User: The target is a putative hydrolase from Christensenellaceae.

Target sequence: MKLLVDTHTHTVASGHAYSTLRENALFAAKKGLEAFCCTDHGPGLAGGAPDFIISVLQGLPDVLEGVRMIRGCELNILDSEGNIDLSERYLKRTEFLVASMHDIVVAQGTVEENTAALVNALKNKYVDVVGHPGNPHYAVNIEEVVDAAKRCDKLIEINSHSFRHRRGSDKTCPQFIRLCKQKDVRITVSSDAHACYNVGNFEDAVRALEAEDFPQELIVSRSLGAFTEYLRERKQRIEK

Starting minibinder: SEGERQVRELFSRARRMVEEGVHPEDAAEQLADEFFASEPAKSPELRKLYNRYLKELRDFANRYYARRR

Reply: All structures and outcomes discussed here are computed by a model, not measured in an experiment.

User: The starting design is our template. Its A28 rests against the target's D103 and I104, D33 hydrogen-bonds to H137 and touches R167, and F36 meets Q108. What do A28Y, D33S and F36L do?

Reply: This variant is predicted to bind far worse, and the model cannot place it reliably. Tyrosine may be too large for position 28, while the smaller serine and leucine may fall short of their partners.

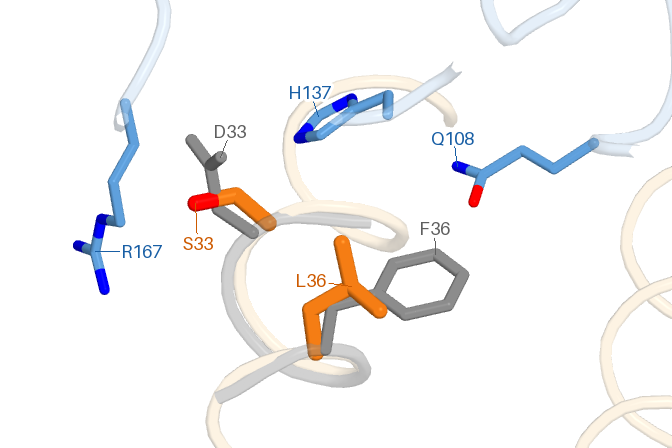
Binder edits F36L and D33S near target Q108, H137 and R167, with old side chains gray, new ones orange and target residues blue. In every panel, a dashed line is a polar contact in that particular model; the text counts only contacts that most of the models share.

User: What about V22F, E25Y and A28L? Binder V22 has no lasting contact. E25 lies against target H16, L45 and H102 and hydrogen-bonds to the backbone of D103 and I104, close to D103's negative charge.

Reply: Predicted binding is greatly reduced, with no trustworthy pose. Position 28 again grows, so crowding is plausible, but the three edits cannot be separated.

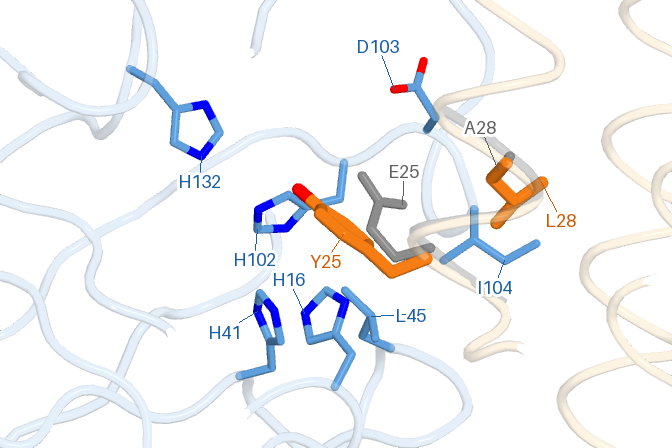
E25Y and A28L beside target H16, L45, H102, D103 and I104.

User: Binder D26 hydrogen-bonds to target H16, and E29, like E25, sits near the acidic D103. How do E25Q, D26T and E29N fare?

Reply: They score far below the template, and the binder's placement is uncertain. Removing acids should ease repulsion from D103, but disturbing the D26 bond may cost more.

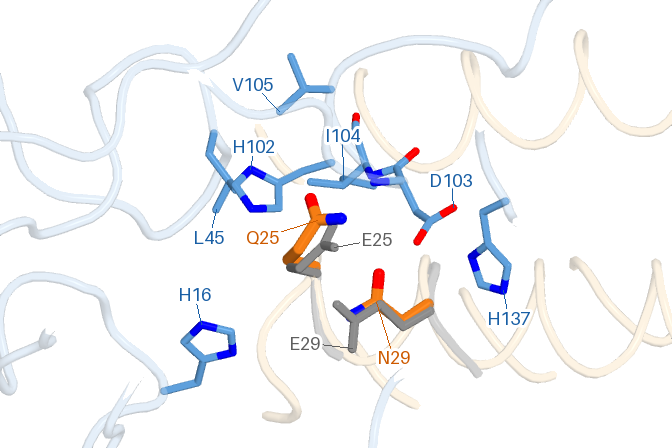
E25Q and E29N near target H16, H102, D103 and H137.

User: Suppose E29A comes with L54F and R58Y. Binder L54 grazes target D103, V106 and A107, while R58 lies along I104 and V105 and bonds to the V105 backbone.

Reply: The combination is predicted to be strongly deleterious, leaving no clear binding mode. Tyrosine probably cannot reproduce arginine's flexible reach to the backbone, and the added rings may crowd this target loop.

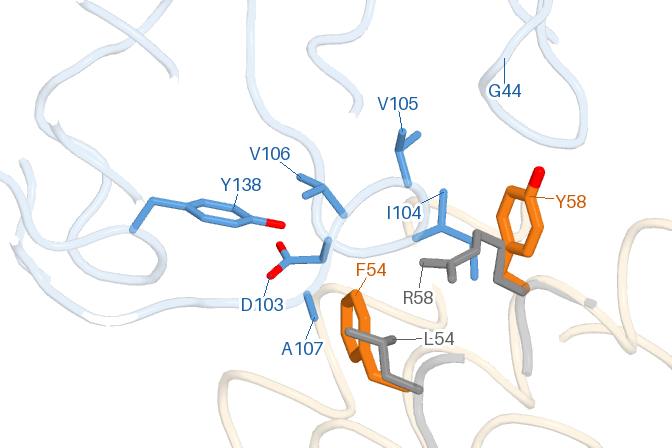
R58Y and L54F beside the target stretch from D103 to A107.

User: And E25Y, P40I and L54M? E25 and L54 have the contacts already described, and binder P40 is in a loop with no steady partner.

Reply: This variant is predicted to bind better and becomes the template. Y25 gives up the backbone bonds but packs against target H16, H41, L45 and H102 and hydrogen-bonds to R166. A neutral ring plausibly suits these histidines and avoids repelling D103. I40 makes no steady contact, and M54 only brushes D103 and Q108. Elsewhere, binder A32 gains contact with D103, and Y50 packs against and bonds to Q108.

No edit is isolated, but this suggests that the earlier loss with E25Y came from V22F or A28L.

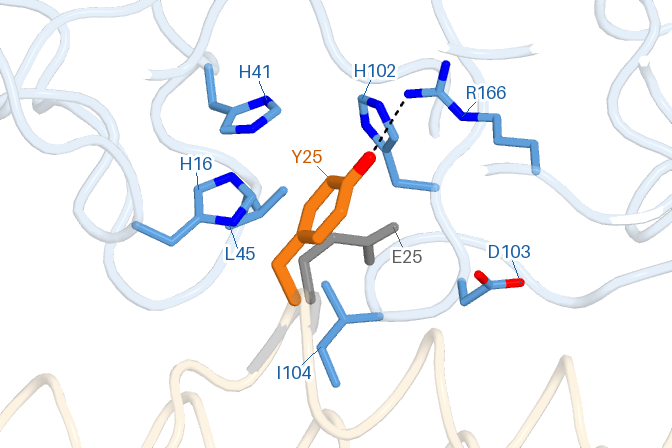
E25Y among target H16, H41, L45, H102, D103, I104 and R166.

User: With binder D26 holding target H16, E29 near D103 and Y50 bonded to Q108, what happens with D26L, E29D and Y50S?

Reply: Predicted binding falls sharply, and no dependable pose emerges. Leucine's side chain cannot hydrogen-bond, serine probably cannot reach Q108, and aspartate keeps the negative charge near D103.

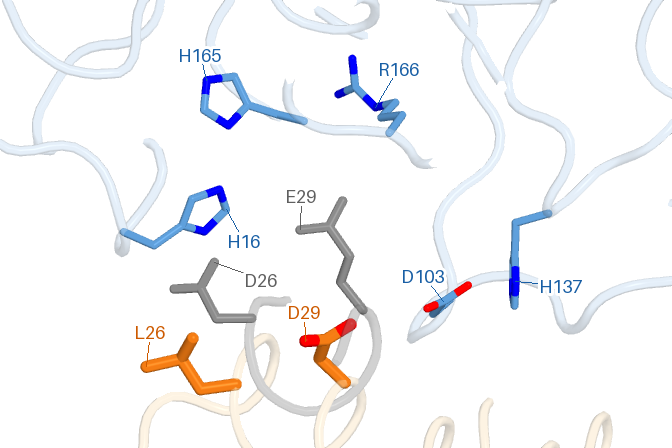
E29D and D26L near target H16, D103, H137 and R166.

User: Binder D33 bonds to target H137, F36 now touches both Q108 and H137, and M54 has only glancing contacts. How about D33E, F36L and M54L?

Reply: The variant scores far below the template and has no settled position. M54L restores the starting residue, so the other edits are likelier causes: a longer acid may miss H137, and leucine lacks phenylalanine's broad face.

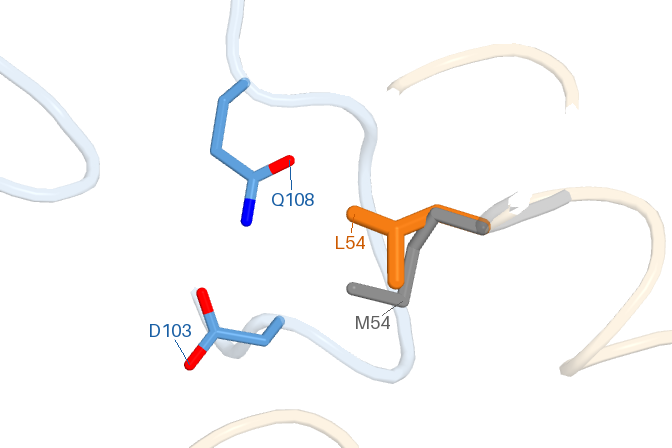
M54L beside target D103 and Q108.

User: Consider A28R, N51L and Y65W. Binder A28 still meets target D103 and I104, N51 skims Q108, and Y65 rests on G47.

Reply: These are predicted to be highly deleterious, and the complex is poorly defined. Arginine could in principle pair with D103, but position 28 may have no room for it. The larger tryptophan could also fit badly against G47.

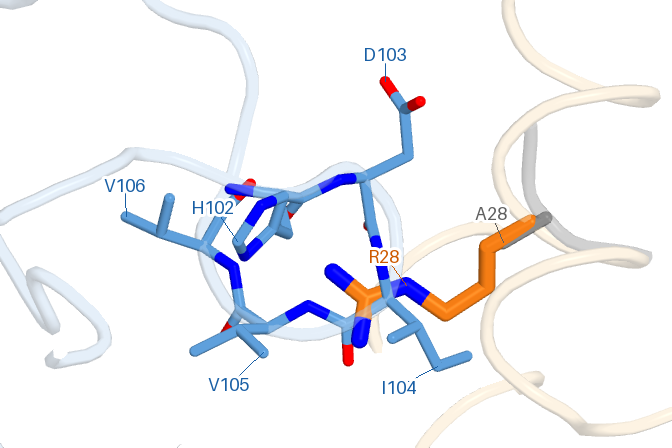
A28R beside the target stretch from H102 to V106.

User: Binder F11, V22 and E45 have no steady target contacts. What comes of F11V, V22W and E45R?

Reply: The variant is predicted to bind worse, so the template stays. The new residues make no steady contacts either. Binder E29 gains a salt bridge with target R166 and D33 touches R167, while Y50 loses its bond to Q108. These shifts do not clearly explain the result; shrinking F11 might loosen the binder's own packing.

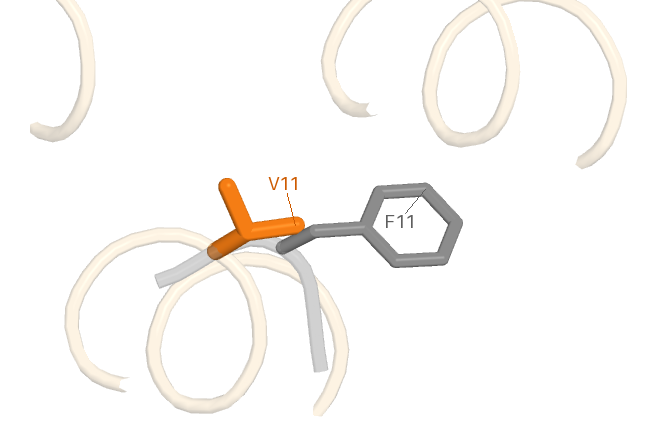
F11V, with no target residue close enough to show.

User: What of A32D, L57G and R58N? Binder A32 touches target D103 and H137, L57 meets I104, and R58 lies against I104 and V105.

Reply: Predicted binding is much reduced, without a credible pose. Aspartate would put another acid beside D103, glycine removes a hydrophobic contact and can weaken the helix, and asparagine has less reach than arginine. Any of these could contribute.

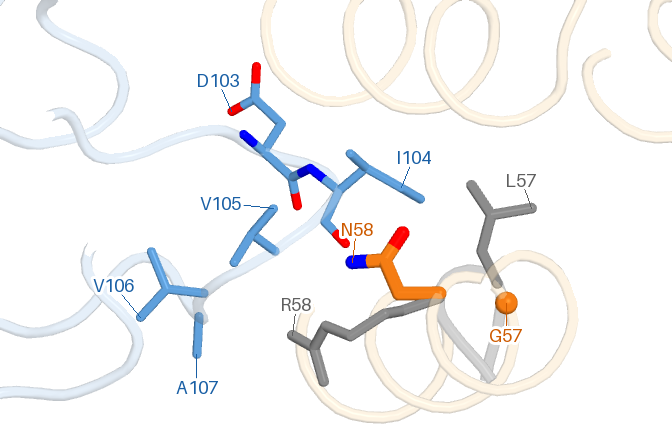
R58N and L57G beside the target stretch from D103 to A107.

User: How do F36N, M54Y and L57I compare? Those binder positions touch target Q108 and H137, graze D103 and Q108, and meet I104, respectively.

Reply: They score far below the template, with the docking left unresolved. Asparagine removes the ring at 36, tyrosine adds bulk at 54, and isoleucine's branching near the backbone may alter the fit against I104.

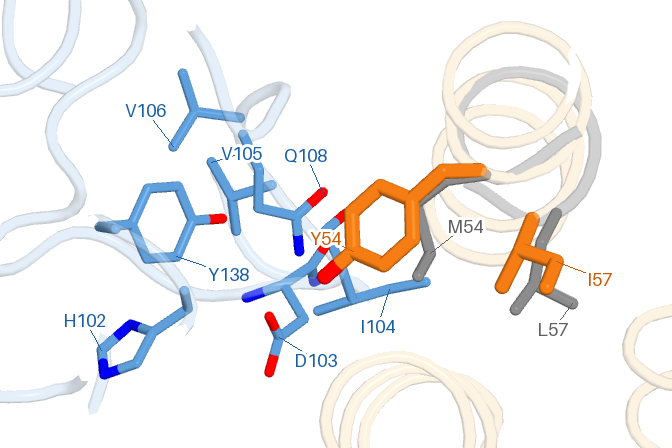
M54Y and L57I near target D103, I104, V106 and Q108.

User: And R15K, V22T and Y64R? None of these binder positions has a lasting partner on the target.

Reply: Predicted binding is improved, and all three edits enter the template. The new side chains still have no steady target contact, and Y50 loses its bond to Q108, so the contacts do not explain the gain. An effect on the binder's own shape or surface is possible.

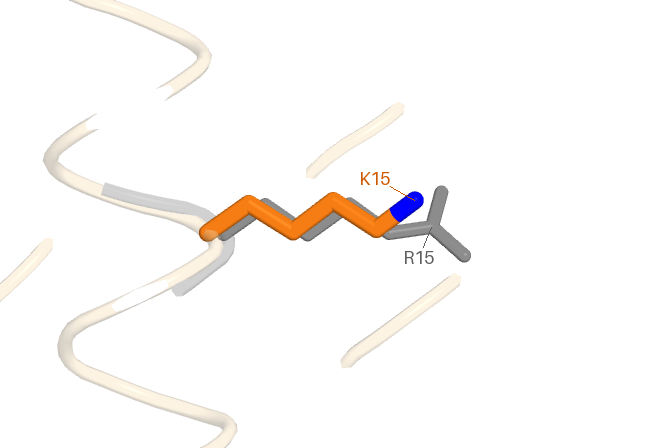
R15K, with no target residue near enough to draw.

User: Binder F11, V18 and Y53 also lack steady contacts. What do F11Y, V18I and Y53L do?

Reply: They are predicted to be beneficial and are carried into the template. None engages the target steadily, but binder R47 now bonds to the backbone of target Q108, Y50 regains its Q108 bond, and A61 meets I104. Meanwhile N51 loses its bond to the Q108 backbone, and M54 its contact with D103. Repacking within the binder may shift how its third helix meets the target.

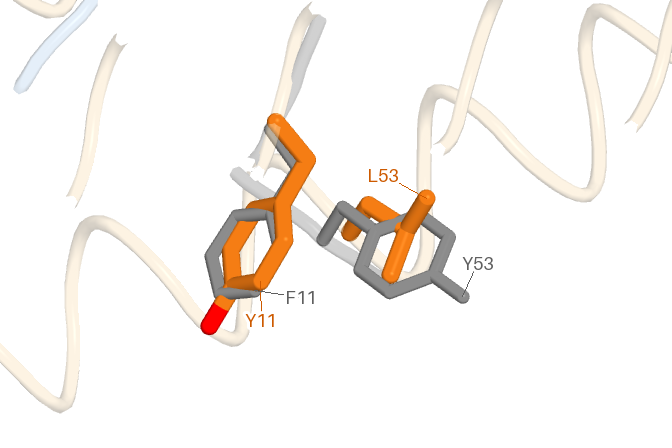
F11Y and Y53L, with no target residue within drawing range.

User: Binder E29 remains near target D103, A61 touches I104, and Y65 covers A46 and G47. What about E29D, A61Y and Y65S?

Reply: This variant is predicted to bind far worse and cannot be positioned with confidence. Tyrosine at 61 may collide with I104, while serine at 65 gives up a flat surface against the target loop. E29D's share is unknown.

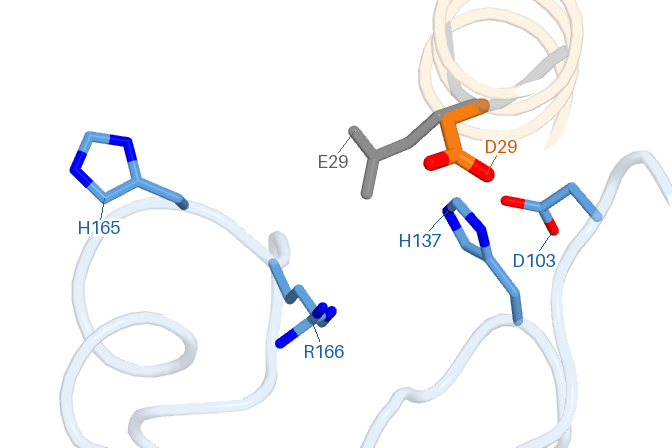
E29D near target D103, H137, H165 and R166.

User: What happens with A28R, F36Y and Y65R? Binder A28 faces target D103 and I104, F36 faces Q108 and H137, and Y65 faces A46 and G47.

Reply: The set scores far below the template, with no reliable arrangement. Every variant that enlarges A28 fares this way, which fits a tight space, though other edits always accompany it. The extra hydroxyl at 36 or the lost ring at 65 could also matter.

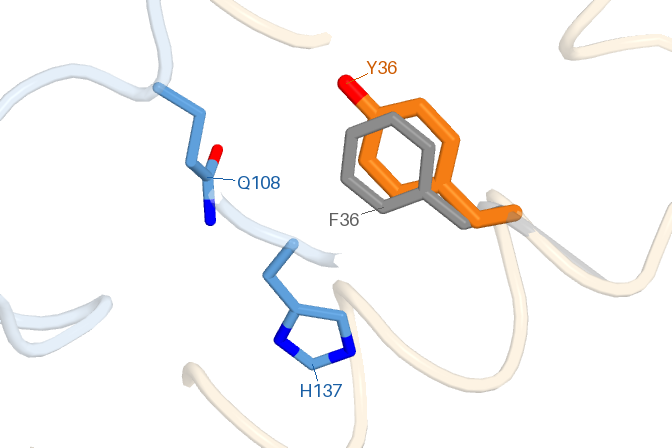
F36Y beside target Q108 and H137.

User: Which design is best overall, and what does this target want from a binder?

Reply: The best carries E25Y, P40I and L54M, then R15K, V22T and Y64R, then F11Y, V18I and Y53L. It is predicted to bind far better than the start, with a confidently modelled interface.

Final sequence: SEGERQVRELYSRAKRMIEEGTHPYDAAEQLADEFFASEIAKSPELRKLYNRLMKELRDFANRRYARRR

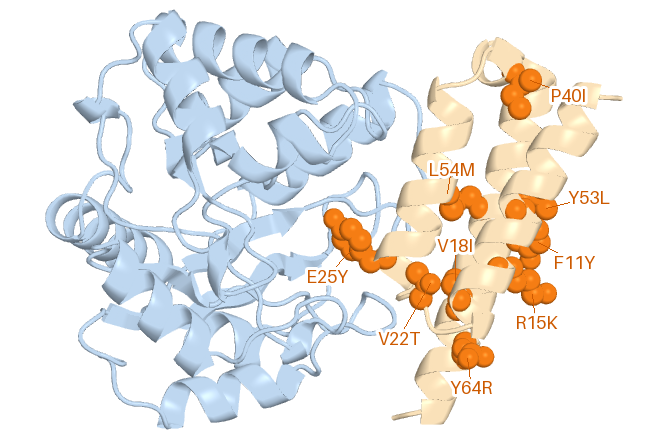
The final complex, with the target pale blue, the binder pale orange and side chains that differ from the start as orange spheres.

The predictions favor a neutral aromatic residue at binder position 25, packed among target H16, H41, L45 and H102 and bonded to R166. Beside it, the unedited H23 bonds to the backbone of target S14 and G47, and P24 meets A46 and I104. Short acids at 26 and 33 supply hydrogen bonds to target H16 and H137.

Around target D103 and I104, the predictions favor small residues at binder 28, 32 and 61, with the long R58 reaching the backbone of D103 and V106. Binder F36, R47 and Y50 engage target Q108, and Y65 covers A46 and G47.

They disfavor bulk at 28 or 61, rings at 54, an added acid beside D103, and replacement of D26, D33, F36, L57, R58 or Y65. Edits away from the interface can move predicted binding either way. Because every variant combines edits, each preference remains an inference.